# Editing an antibody Fv against a RelE/ParE family toxin

The target is a type II toxin-antitoxin system RelE/ParE family toxin from Eubacteriales: MNVKYRPSAIFDIESTAGYMEHELGNENAARKFRTRILQGISLLKKQPMMGMLLKERFDEIETEIRFFIIDKQIVFYEVNAAIEQIEVIRVLDSRTDYLALLFSQD

The starting binder is an antibody Fv: VH: EVQLQQFGAELVKPGASVKISCKASGYTVTDSVYDWVKQSHGKSLEWIGDIGTFDGEIVYNQKFKGKATLTVDKSSSTAYMELRSLTSEDTAIYYCARFYLIIEYHWGQGTSVTVSS VL: DIVMTQSPSSLSVSAGEKVTMSCKSSQSLYFPYKLRNLFAWYQQKPGQPPKLLISGASSRYSGVPDRFTGSGSGTDFTLTISSVQAEDLAVYYCQNQDLFTVTFGAGTKLELK

Structure prediction before any mutation:
Amino acid sequence: MNVKYRPSAIFDIESTAGYMEHELGNENAARKFRTRILQGISLLKKQPMMGMLLKERFDEIETEIRFFIIDKQIVFYEVNAAIEQIEVIRVLDSRTDYLALLFSQD
Amino acid sequence: EVQLQQFGAELVKPGASVKISCKASGYTVTDSVYDWVKQSHGKSLEWIGDIGTFDGEIVYNQKFKGKATLTVDKSSSTAYMELRSLTSEDTAIYYCARFYLIIEYHWGQGTSVTVSS
Amino acid sequence: DIVMTQSPSSLSVSAGEKVTMSCKSSQSLYFPYKLRNLFAWYQQKPGQPPKLLISGASSRYSGVPDRFTGSGSGTDFTLTISSVQAEDLAVYYCQNQDLFTVTFGAGTKLELK
């Protein structure tokens, strides 16, 4: 399966890494974060169903979005089996209003 | 429903080690991070570190490097913390916790470790 | 390391009174990208683990009474209890929820007269 990123997901990753570099002054943590997030997402190529369905956690939400957690960040993605594609939607801090952010306009 | 189970008390001698457990129940453990917190009697909370079950990555508070060792057993849904070279300063309640709202926020009930001669 | 400084260390008030307590961080905890402070308030009653009250500086956790109000941003944060009840007797801790480190304040002890 191929992995595609929404622009918002790329922005999420780079904004978090940028915060680590510039606000916290920790370049090593930022580099490590990028590596771990991207390596974790790459596992979806072999295990597209490894994340939990969001609707199984929040039964009032009608969606096929899946999620899993790396480094306190929630990776939200969808599987489109018809075209063998995984789309990474957002990478959001678990301590934010992530449902509001996830379902908001870009 | 998710719960973090810790067991009551450990009485240990100076210089020994202790390994305390935190068992998660009520969910699949593939996407979790476990935090550990120390609280000495009548004092504030100190963060020890965390361990992620996805990749086994650990972040330690620098103060606890060399004192604490964090591990996780995915097959039993159990996180562990080992404290070594115990002194009276290690006498405290030790909590495991999860600070993540999406999976559920929880604290264990704590394990009391008493170091006495 | 981010230092969290709470004041006062203790408060003694009558039931029904308004209580305000402060927490100051040595660095800004505001994350502009997410429009959120990486900050929480906890309540700890004797013999119990801490209980989350407020996340994101101002968002009440599920089941927390609306008499508890979190406010502030950046480096200065306030917890307000609009009308103190007997069950509010506890120590209140602030926490930074930085991406890689977690630190707690020393606590504010709330007692009823």
């Amino acid at each position: 399966m191929n992995v595609k990123y929404r622009p918002s997901a790329i922005f999420d990753i780079e904004s978090t890494a940028g915060y680590m570099e510039h606000e916290l002054g920790n370049e090593n943590a930022a580099r490590k974060f990028r590596t771990r997030i991207l390596q974790g997402i790459s596992l979806l190529k072999k295990q597209p169903m490894m994340g939990m369905l969001l609707k199984e956690r929040f039964d009032e939400i009608e969606t096929e979005i899946r999620f899993f957690i790396i480094d306190k960040q929630i990776v939200f993605y969808e599987v489109n089996a018809a075209i063998e594609q995984i789309e990474v939607i957002r990478v959001l801090d678990s301590r934010t209003d992530y449902l509001a952010l996830l379902f908001s306009q870009d | 429903e998710v719960q973090l189970q810790q067991f009551g008390a450990e009485l240990v001698k100076p210089g020994a080690s202790v390994k305390i457990s935190c068992k998660a129940s009520g969910y699949t453990v593939t996407d979790s991070v476990y935090d550990w917190v120390k609280q000495s009697h009548g004092k504030s909370l100190e963060w020890i570190g965390d361990i992620g079950t996805f990749d086994g990555e650990i972040v330690y508070n620098q103060k606890f490097k060399g004192k604490a060792t964090l591990t996780v057993d995915k097959s039993s849904s159990t996180a562990y913390m080992e404290l070594r070279s115990l002194t009276s300063e290690d006498t405290a309640i030790y909590y495991c916790a999860r600070f993540y709202l999406i999976i559920e926020y929880h604290w264990g009930q704590g394990t009391s470790v008493t170091v006495s001669s | 390391d981010i230092v969290m400084t709470q004041s006062p260390s203790s408060l003694s008030v009558s039931a029904g009174e308004k209580v305000t307590m402060s927490c100051k961080s040595s660095q800004s905890l505001y994350f502009p990208y997410k429009l959120r402070n990486l900050f929480a308030w906890y309540q700890q009653k004797p013999g119990q683990p801490p209980k989350l009250l407020i996340s994101g500086a101002s968002s009440r956790y599920s089941g927390v009474p609306d008499r508890f109000t979190g406010s502030g941003s950046g480096t200065d944060f306030t917890l307000t209890i609009s009308s103190v009840q007997a069950e509010d007797l506890a120590v209140y801790y602030c926490q930074n929820q930085d991406l890689f480190t977690v630190t707690f304040g020393a606590g504010t002890k709330l007692e009823l007269k």

HC and LC mark the binder's heavy and light chains, and numbering is sequential along each chain. The target site includes a helical face (F11, D12, S15, T16, Y19, M20), a basic helical stretch (K32, R36), and strands with adjoining loops around F67 to I74 and R90 to T96.

Every structure and outcome here is a computed view of the interface, and none is a lab measurement. Each mutant is built on the current lead and compared with it. At first that is the starting design, which cannot be reliably placed on the target.

## The loops of both chains

Introducing LC F31L is predicted to leave binding about where it is. The leucine, in CDR-L1, rests against target Y19, but there are no dependable phenylalanine contacts to compare with. Either hydrophobic side chain seems acceptable, and the current lead stays.

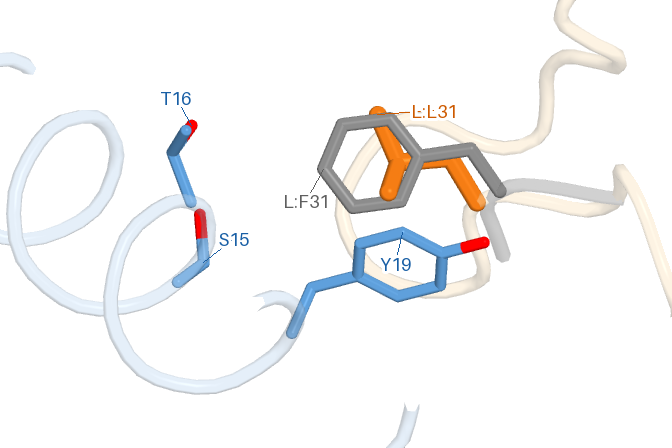
LC F31L with target S15, T16 and Y19, showing the old side chain in gray, the new one in orange and target residues in blue. Each close-up shows one of several predicted models, with close polar atoms joined by dashes; the description keeps to bonds found in a majority of the models.

According to the prediction, HC D35F makes the binder worse at holding the target. A small CDR-H1 acid becomes a bulky, uncharged ring. Neither version docks convincingly, so contacts cannot explain the drop, and the aspartate stays.

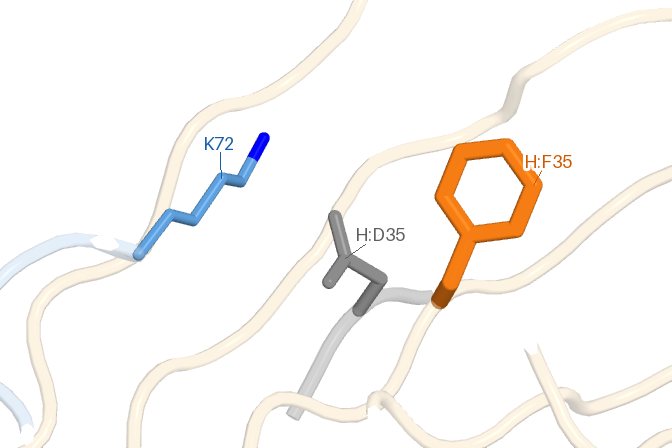
HC D35F with target K72.

In the HC D35S plus LC L99G mutant, predicted recognition is poorer. The pair removes a charge from CDR-H1 and a hydrophobic side chain from CDR-L3, where glycine may also loosen the loop. Placement remains uncertain, and neither edit can be singled out.

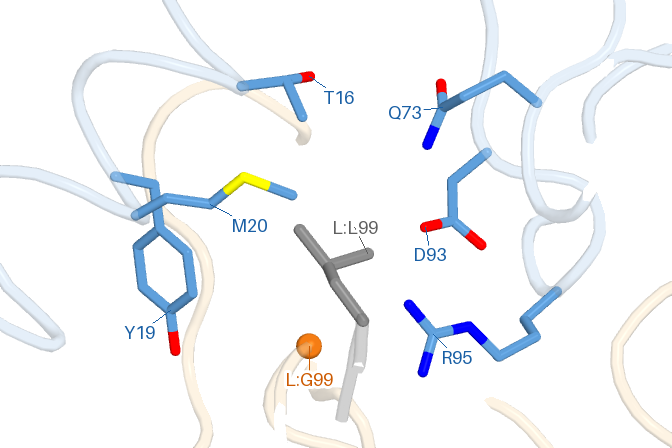
LC L99G with target T16, Y19, M20, D93 and R95.

Introducing HC L101K with LC L99R is expected to lower binding. Both replace leucine with a positive side chain, in CDR-H3 and CDR-L3 respectively. Charges are costlier to bury than leucine, though without a reliable complex that explanation is a guess.

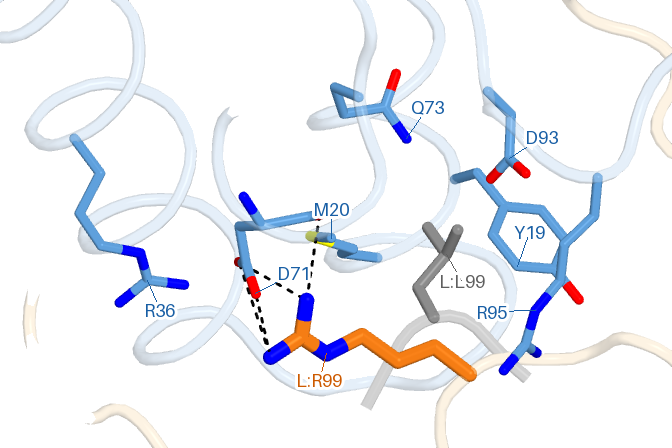
LC L99R with target Y19, M20, D71, D93 and R95.

The prediction has HC Y100T with LC V102Y holding the target less well. CDR-H3 loses an aromatic ring while CDR-L3 gains one. No trustworthy contacts emerge to show which matters, and the pair is dropped.

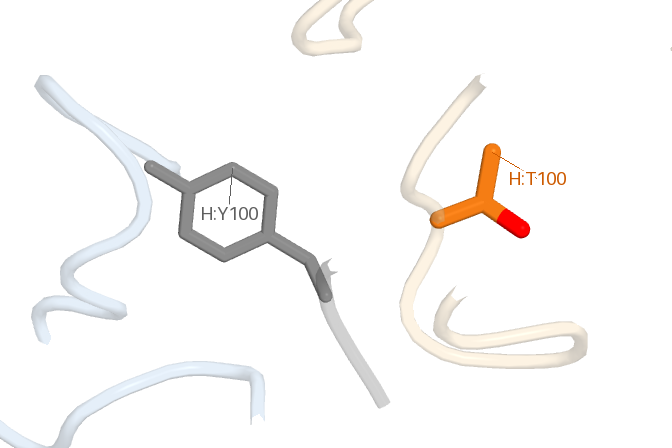
HC Y100T, with the old binder laid onto the new pose and no target residue close enough to draw.

In the HC D31H plus HC F54N mutant, modelled recognition is weaker. CDR-H1 trades an acid for histidine, and CDR-H2 trades a hydrophobic ring for a small amide. The binding mode is unresolved, and either edit could be responsible.

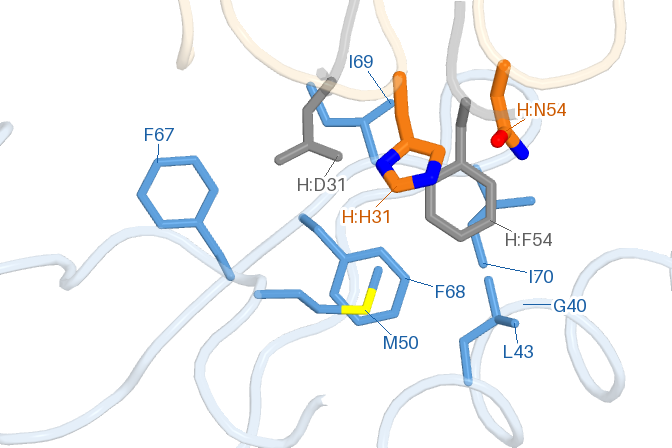
HC F54N and HC D31H with target G40, L43, M50 and F67 to I70.

Introducing LC V102Y alone is predicted to reduce binding, again without a settled placement. Tyrosine may be too large for this CDR-L3 position. Since it is unfavorable by itself, the earlier paired result cannot be pinned on HC Y100T.

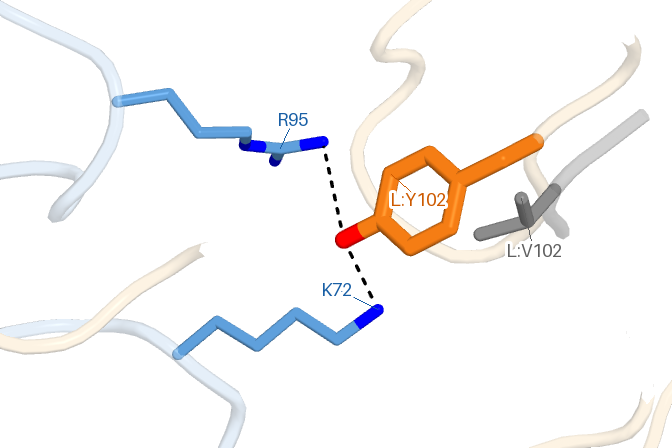
LC V102Y with target K72 and R95.

According to the prediction, LC F100W weakens the binder's hold. This CDR-L3 edit keeps an aromatic side chain but enlarges it and adds a polar NH. The docking is too uncertain to explain the result, and phenylalanine stays.

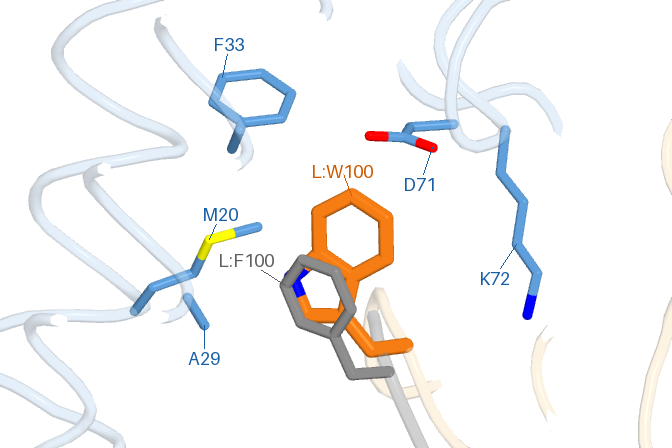
LC F100W with target M20, A29, F33, D71 and K72.

In the LC K34N mutant, computed recognition is poorer. A long, positive CDR-L1 side chain becomes a short, neutral amide. There are no reliable contacts to read, but simply removing the charge does not appear to help.

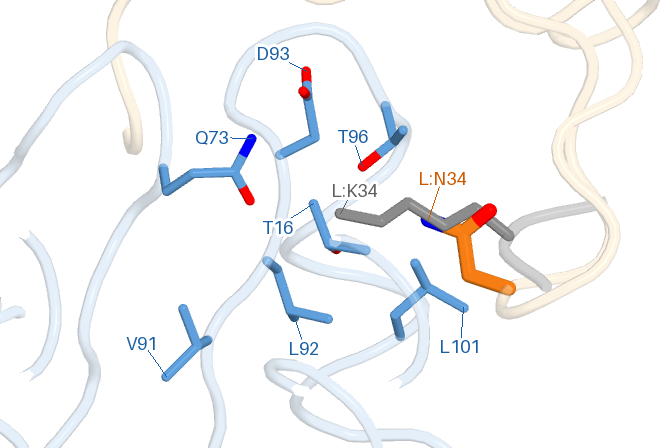
LC K34N with target V91, L92, D93, T96 and L101.

Introducing HC D35E is expected to lower binding. Glutamate keeps the charge and adds a methylene, and the complex remains ill defined. Phenylalanine and the serine-containing pair also fare worse, so both length and charge may matter here.

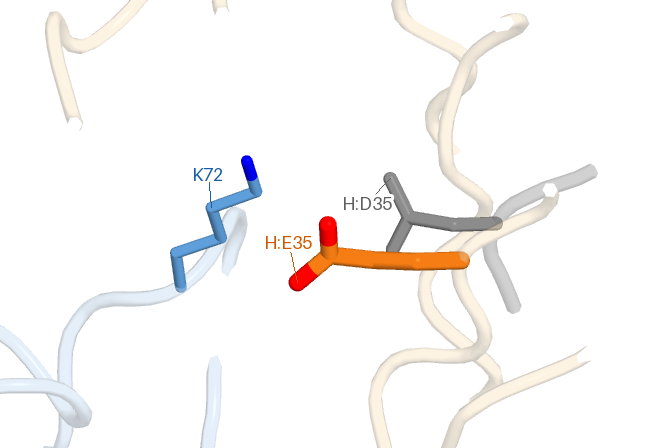
HC D35E with target K72.

The prediction for HC E104K is a worse hold on the target. The edit reverses a CDR-H3 charge, which could be unwelcome near basic target residues, although neither version is placed well enough to confirm that. The starting design is still the current lead.

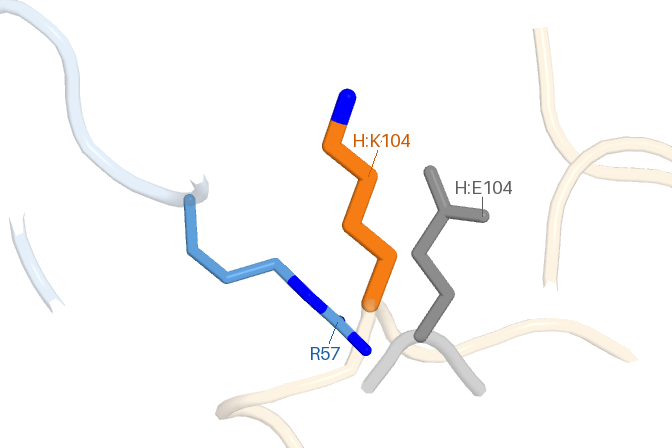
HC E104K with target R57.

In the LC K34Y mutant, predicted recognition is far better. Where the lysine version has no dependable placement, the tyrosine packs against target L92, D93, T96 and L101 and hydrogen bonds to the backbone of target D93.

Tyrosine offers a broad ring for nonpolar surfaces and a hydroxyl for exposed backbone. Asparagine also removes the charge and can hydrogen bond, yet it fares worse, so the ring's reach and packing probably make the difference. This mutant becomes the current lead.

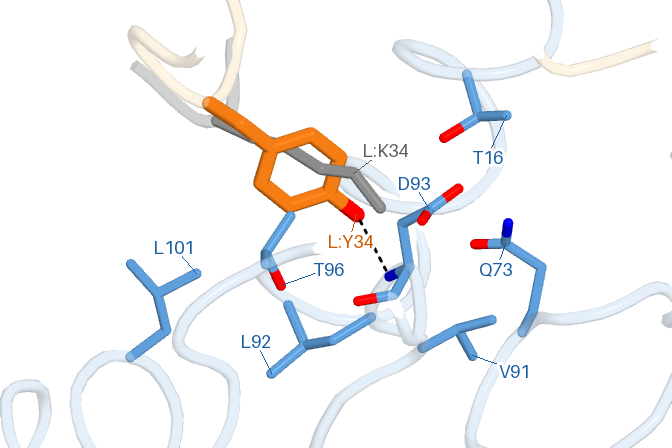
LC K34Y with target V91, L92, D93, T96 and L101.

## The target's helical face and neighboring loops

Introducing HC D50E with LC Y33L is predicted to lower binding. In CDR-H2, HC D50 only grazes target K72, whereas glutamate reaches it for a salt bridge. In CDR-L1, LC Y33 lies against target F11, D12 and S15 and hydrogen bonds to the side chain and backbone of D12. Leucine loses those bonds and sits further along the helix, on target S15, T16 and Y19.

Other contacts shift too. HC V33 picks up target D71, HC I102 meets target Y98, and HC E57 pairs with target K32. Meanwhile HC F54 leaves target M50 and F68, and LC F31 leaves target T16. The lost hydrogen bonds and aromatic packing plausibly outweigh the gains, but the edits are not tested separately. Neither is kept.

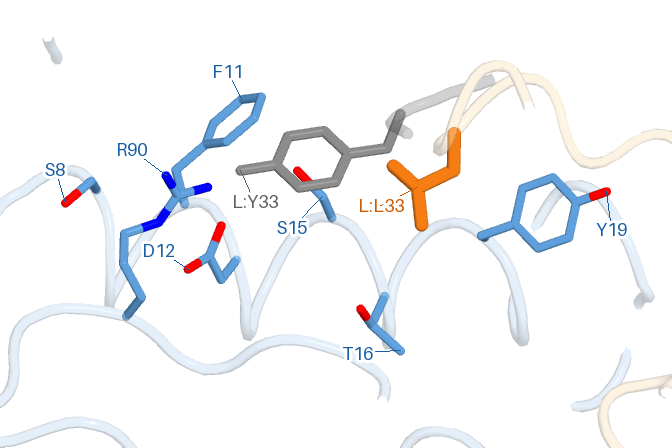
LC Y33L with target F11, D12, S15, T16 and Y19.

According to the prediction, LC L99F makes the binder better at holding the target. The CDR-L3 leucine touches target Y19 and M20. Phenylalanine keeps both and extends to target T16, D93 and R95, spanning the helix and the neighboring loop.

A larger, flatter hydrophobic side chain seems to fill this space more fully. That fits the poorer results with glycine and arginine, though each of those comes with another edit. LC L99F joins LC K34Y in the current lead.

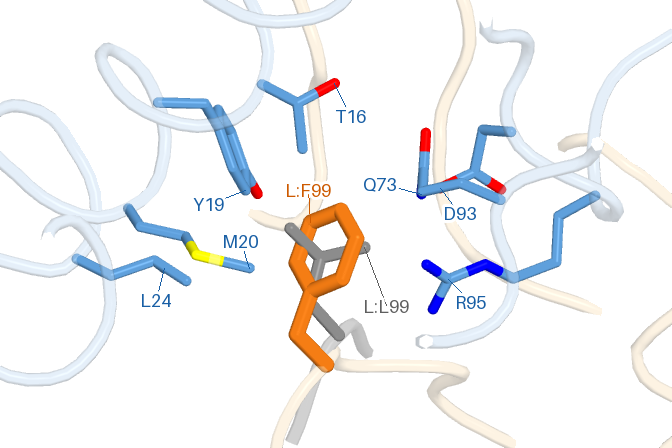
LC L99F with target T16, Y19, M20, D93 and R95.

In the LC R36Y plus LC L38Y mutant, modelled recognition is better. Both edits sit in CDR-L1. LC R36 hydrogen bonds to the backbone of target R95 and touches target T96. Tyrosine preserves both interactions and also packs against R95, while removing a positive charge beside it. LC L38 only skims target Y19 and R95, whereas tyrosine settles against Y19, D93 and R95 and hydrogen bonds to D93.

On the other chain, HC D31 gains packing and a backbone hydrogen bond at target I69, and HC V33 meets target D71. Salt bridges from HC D50 to target K72 and from HC E57 to target R36 disappear, as does a close approach of like charges between HC R98 and target R57. Fuller coverage of the target's D93 to T96 loop is a likely reason for the gain, but the credit belongs to the pair. Both edits are carried forward.

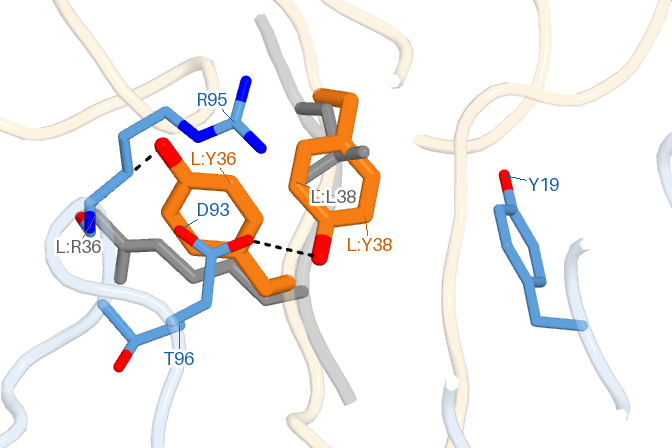
LC R36Y and LC L38Y with target Y19, D93, R95 and T96.

## CDR-H1 and the light-chain loops

Introducing HC D31N with LC Y33H is expected to weaken binding. Asparagine keeps the aspartate's packing and backbone hydrogen bond at target I69 and adds contact with target F68. Histidine still covers target F11, D12 and S15 and bonds to the D12 side chain, but it loses the tyrosine's bond to the D12 backbone. Elsewhere, LC Q97 gains contact with target R95.

The shorter ring may be unable to reach both parts of target D12. Both mutants that replace LC Y33 lose that backbone bond, which is suggestive, although each also carries an HC edit. The current lead is unchanged.

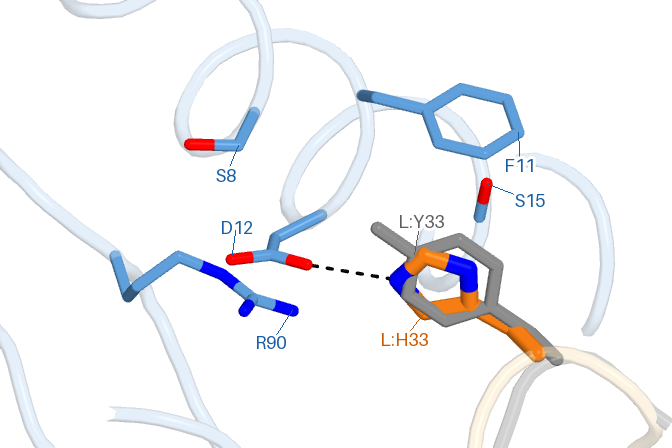
LC Y33H with target S8, F11, D12, S15 and R90.

According to the prediction, LC D98G leaves the binder about as good at holding the target. The CDR-L3 aspartate leans on target L24. Glycine gives that up and makes a backbone hydrogen bond to target R95, while LC Y38 loses its packing against target Y19. The changes appear to cancel, and the edit is not adopted.

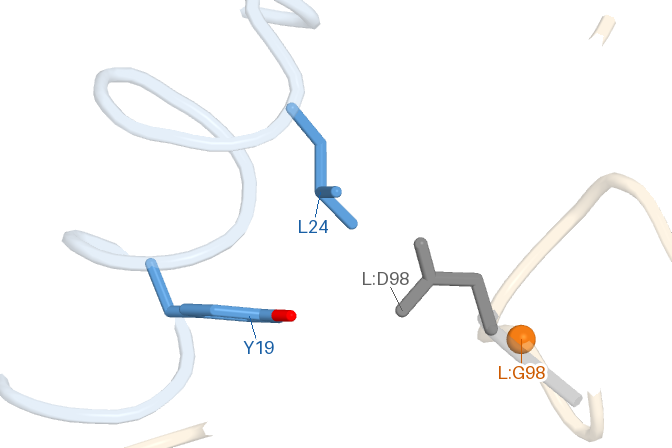
LC D98G with target Y19 and L24.

## The whole interface

The best design carries LC K34Y, R36Y, L38Y and L99F, with the HC unchanged. It has a confidently modelled interface and is predicted to bind far better than the start.

Its sequence is: VH: EVQLQQFGAELVKPGASVKISCKASGYTVTDSVYDWVKQSHGKSLEWIGDIGTFDGEIVYNQKFKGKATLTVDKSSSTAYMELRSLTSEDTAIYYCARFYLIIEYHWGQGTSVTVSS VL: DIVMTQSPSSLSVSAGEKVTMSCKSSQSLYFPYYLYNYFAWYQQKPGQPPKLLISGASSRYSGVPDRFTGSGSGTDFTLTISSVQAEDLAVYYCQNQDFFTVTFGAGTKLELK

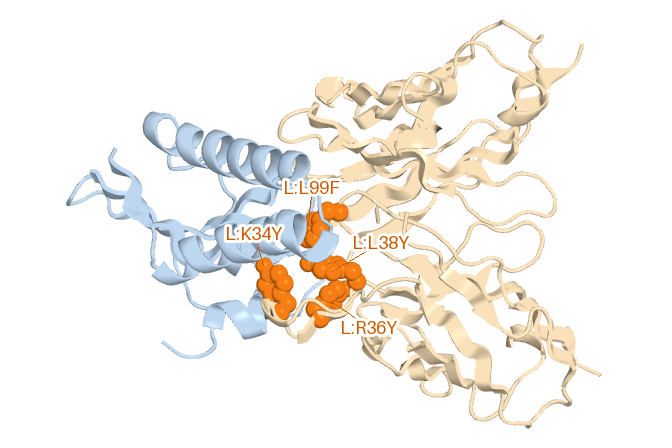
The final complex, with the target pale blue, the binder pale orange and side chains that differ from the start as orange spheres.

The predictions favor LC aromatics across the target's helical face and its V91 to T96 segment. The clearest case is LC Y34, which in the final complex combines ring packing with hydrogen bonds to the backbone of target V91 and D93. LC Y36 and Y38 are favored as a pair around target R95, and LC F99 supplies hydrophobic bulk against target T16, Y19 and M20. LC Y33 looks worth preserving for its bonds to target D12, while LC positions 31 and 98 tolerate the edits tried.

On the HC, the predictions favor keeping acids opposite the target's basic residues. HC D35 pairs with target K72, HC E104 with target R57, HC D55 with target R36 and HC E57 with target K32, though only the first two are probed by edits. Hydrophobic side chains complete the surface: HC F54 against target L43, M50, F68 and I70, and HC L101 against target I69, I74 and Y98.

The predictions argue against lengthening or removing the acid at HC D35, reversing the charge at HC E104, or putting a short amide at LC 34. Paired mutants also caution against charging or shrinking the hydrophobic contacts. Bulk alone is not enough, as LC F100W and V102Y show. Rings are favored where they can lie against the target, with tyrosine where a backbone group or an aspartate is within hydrogen-bonding reach.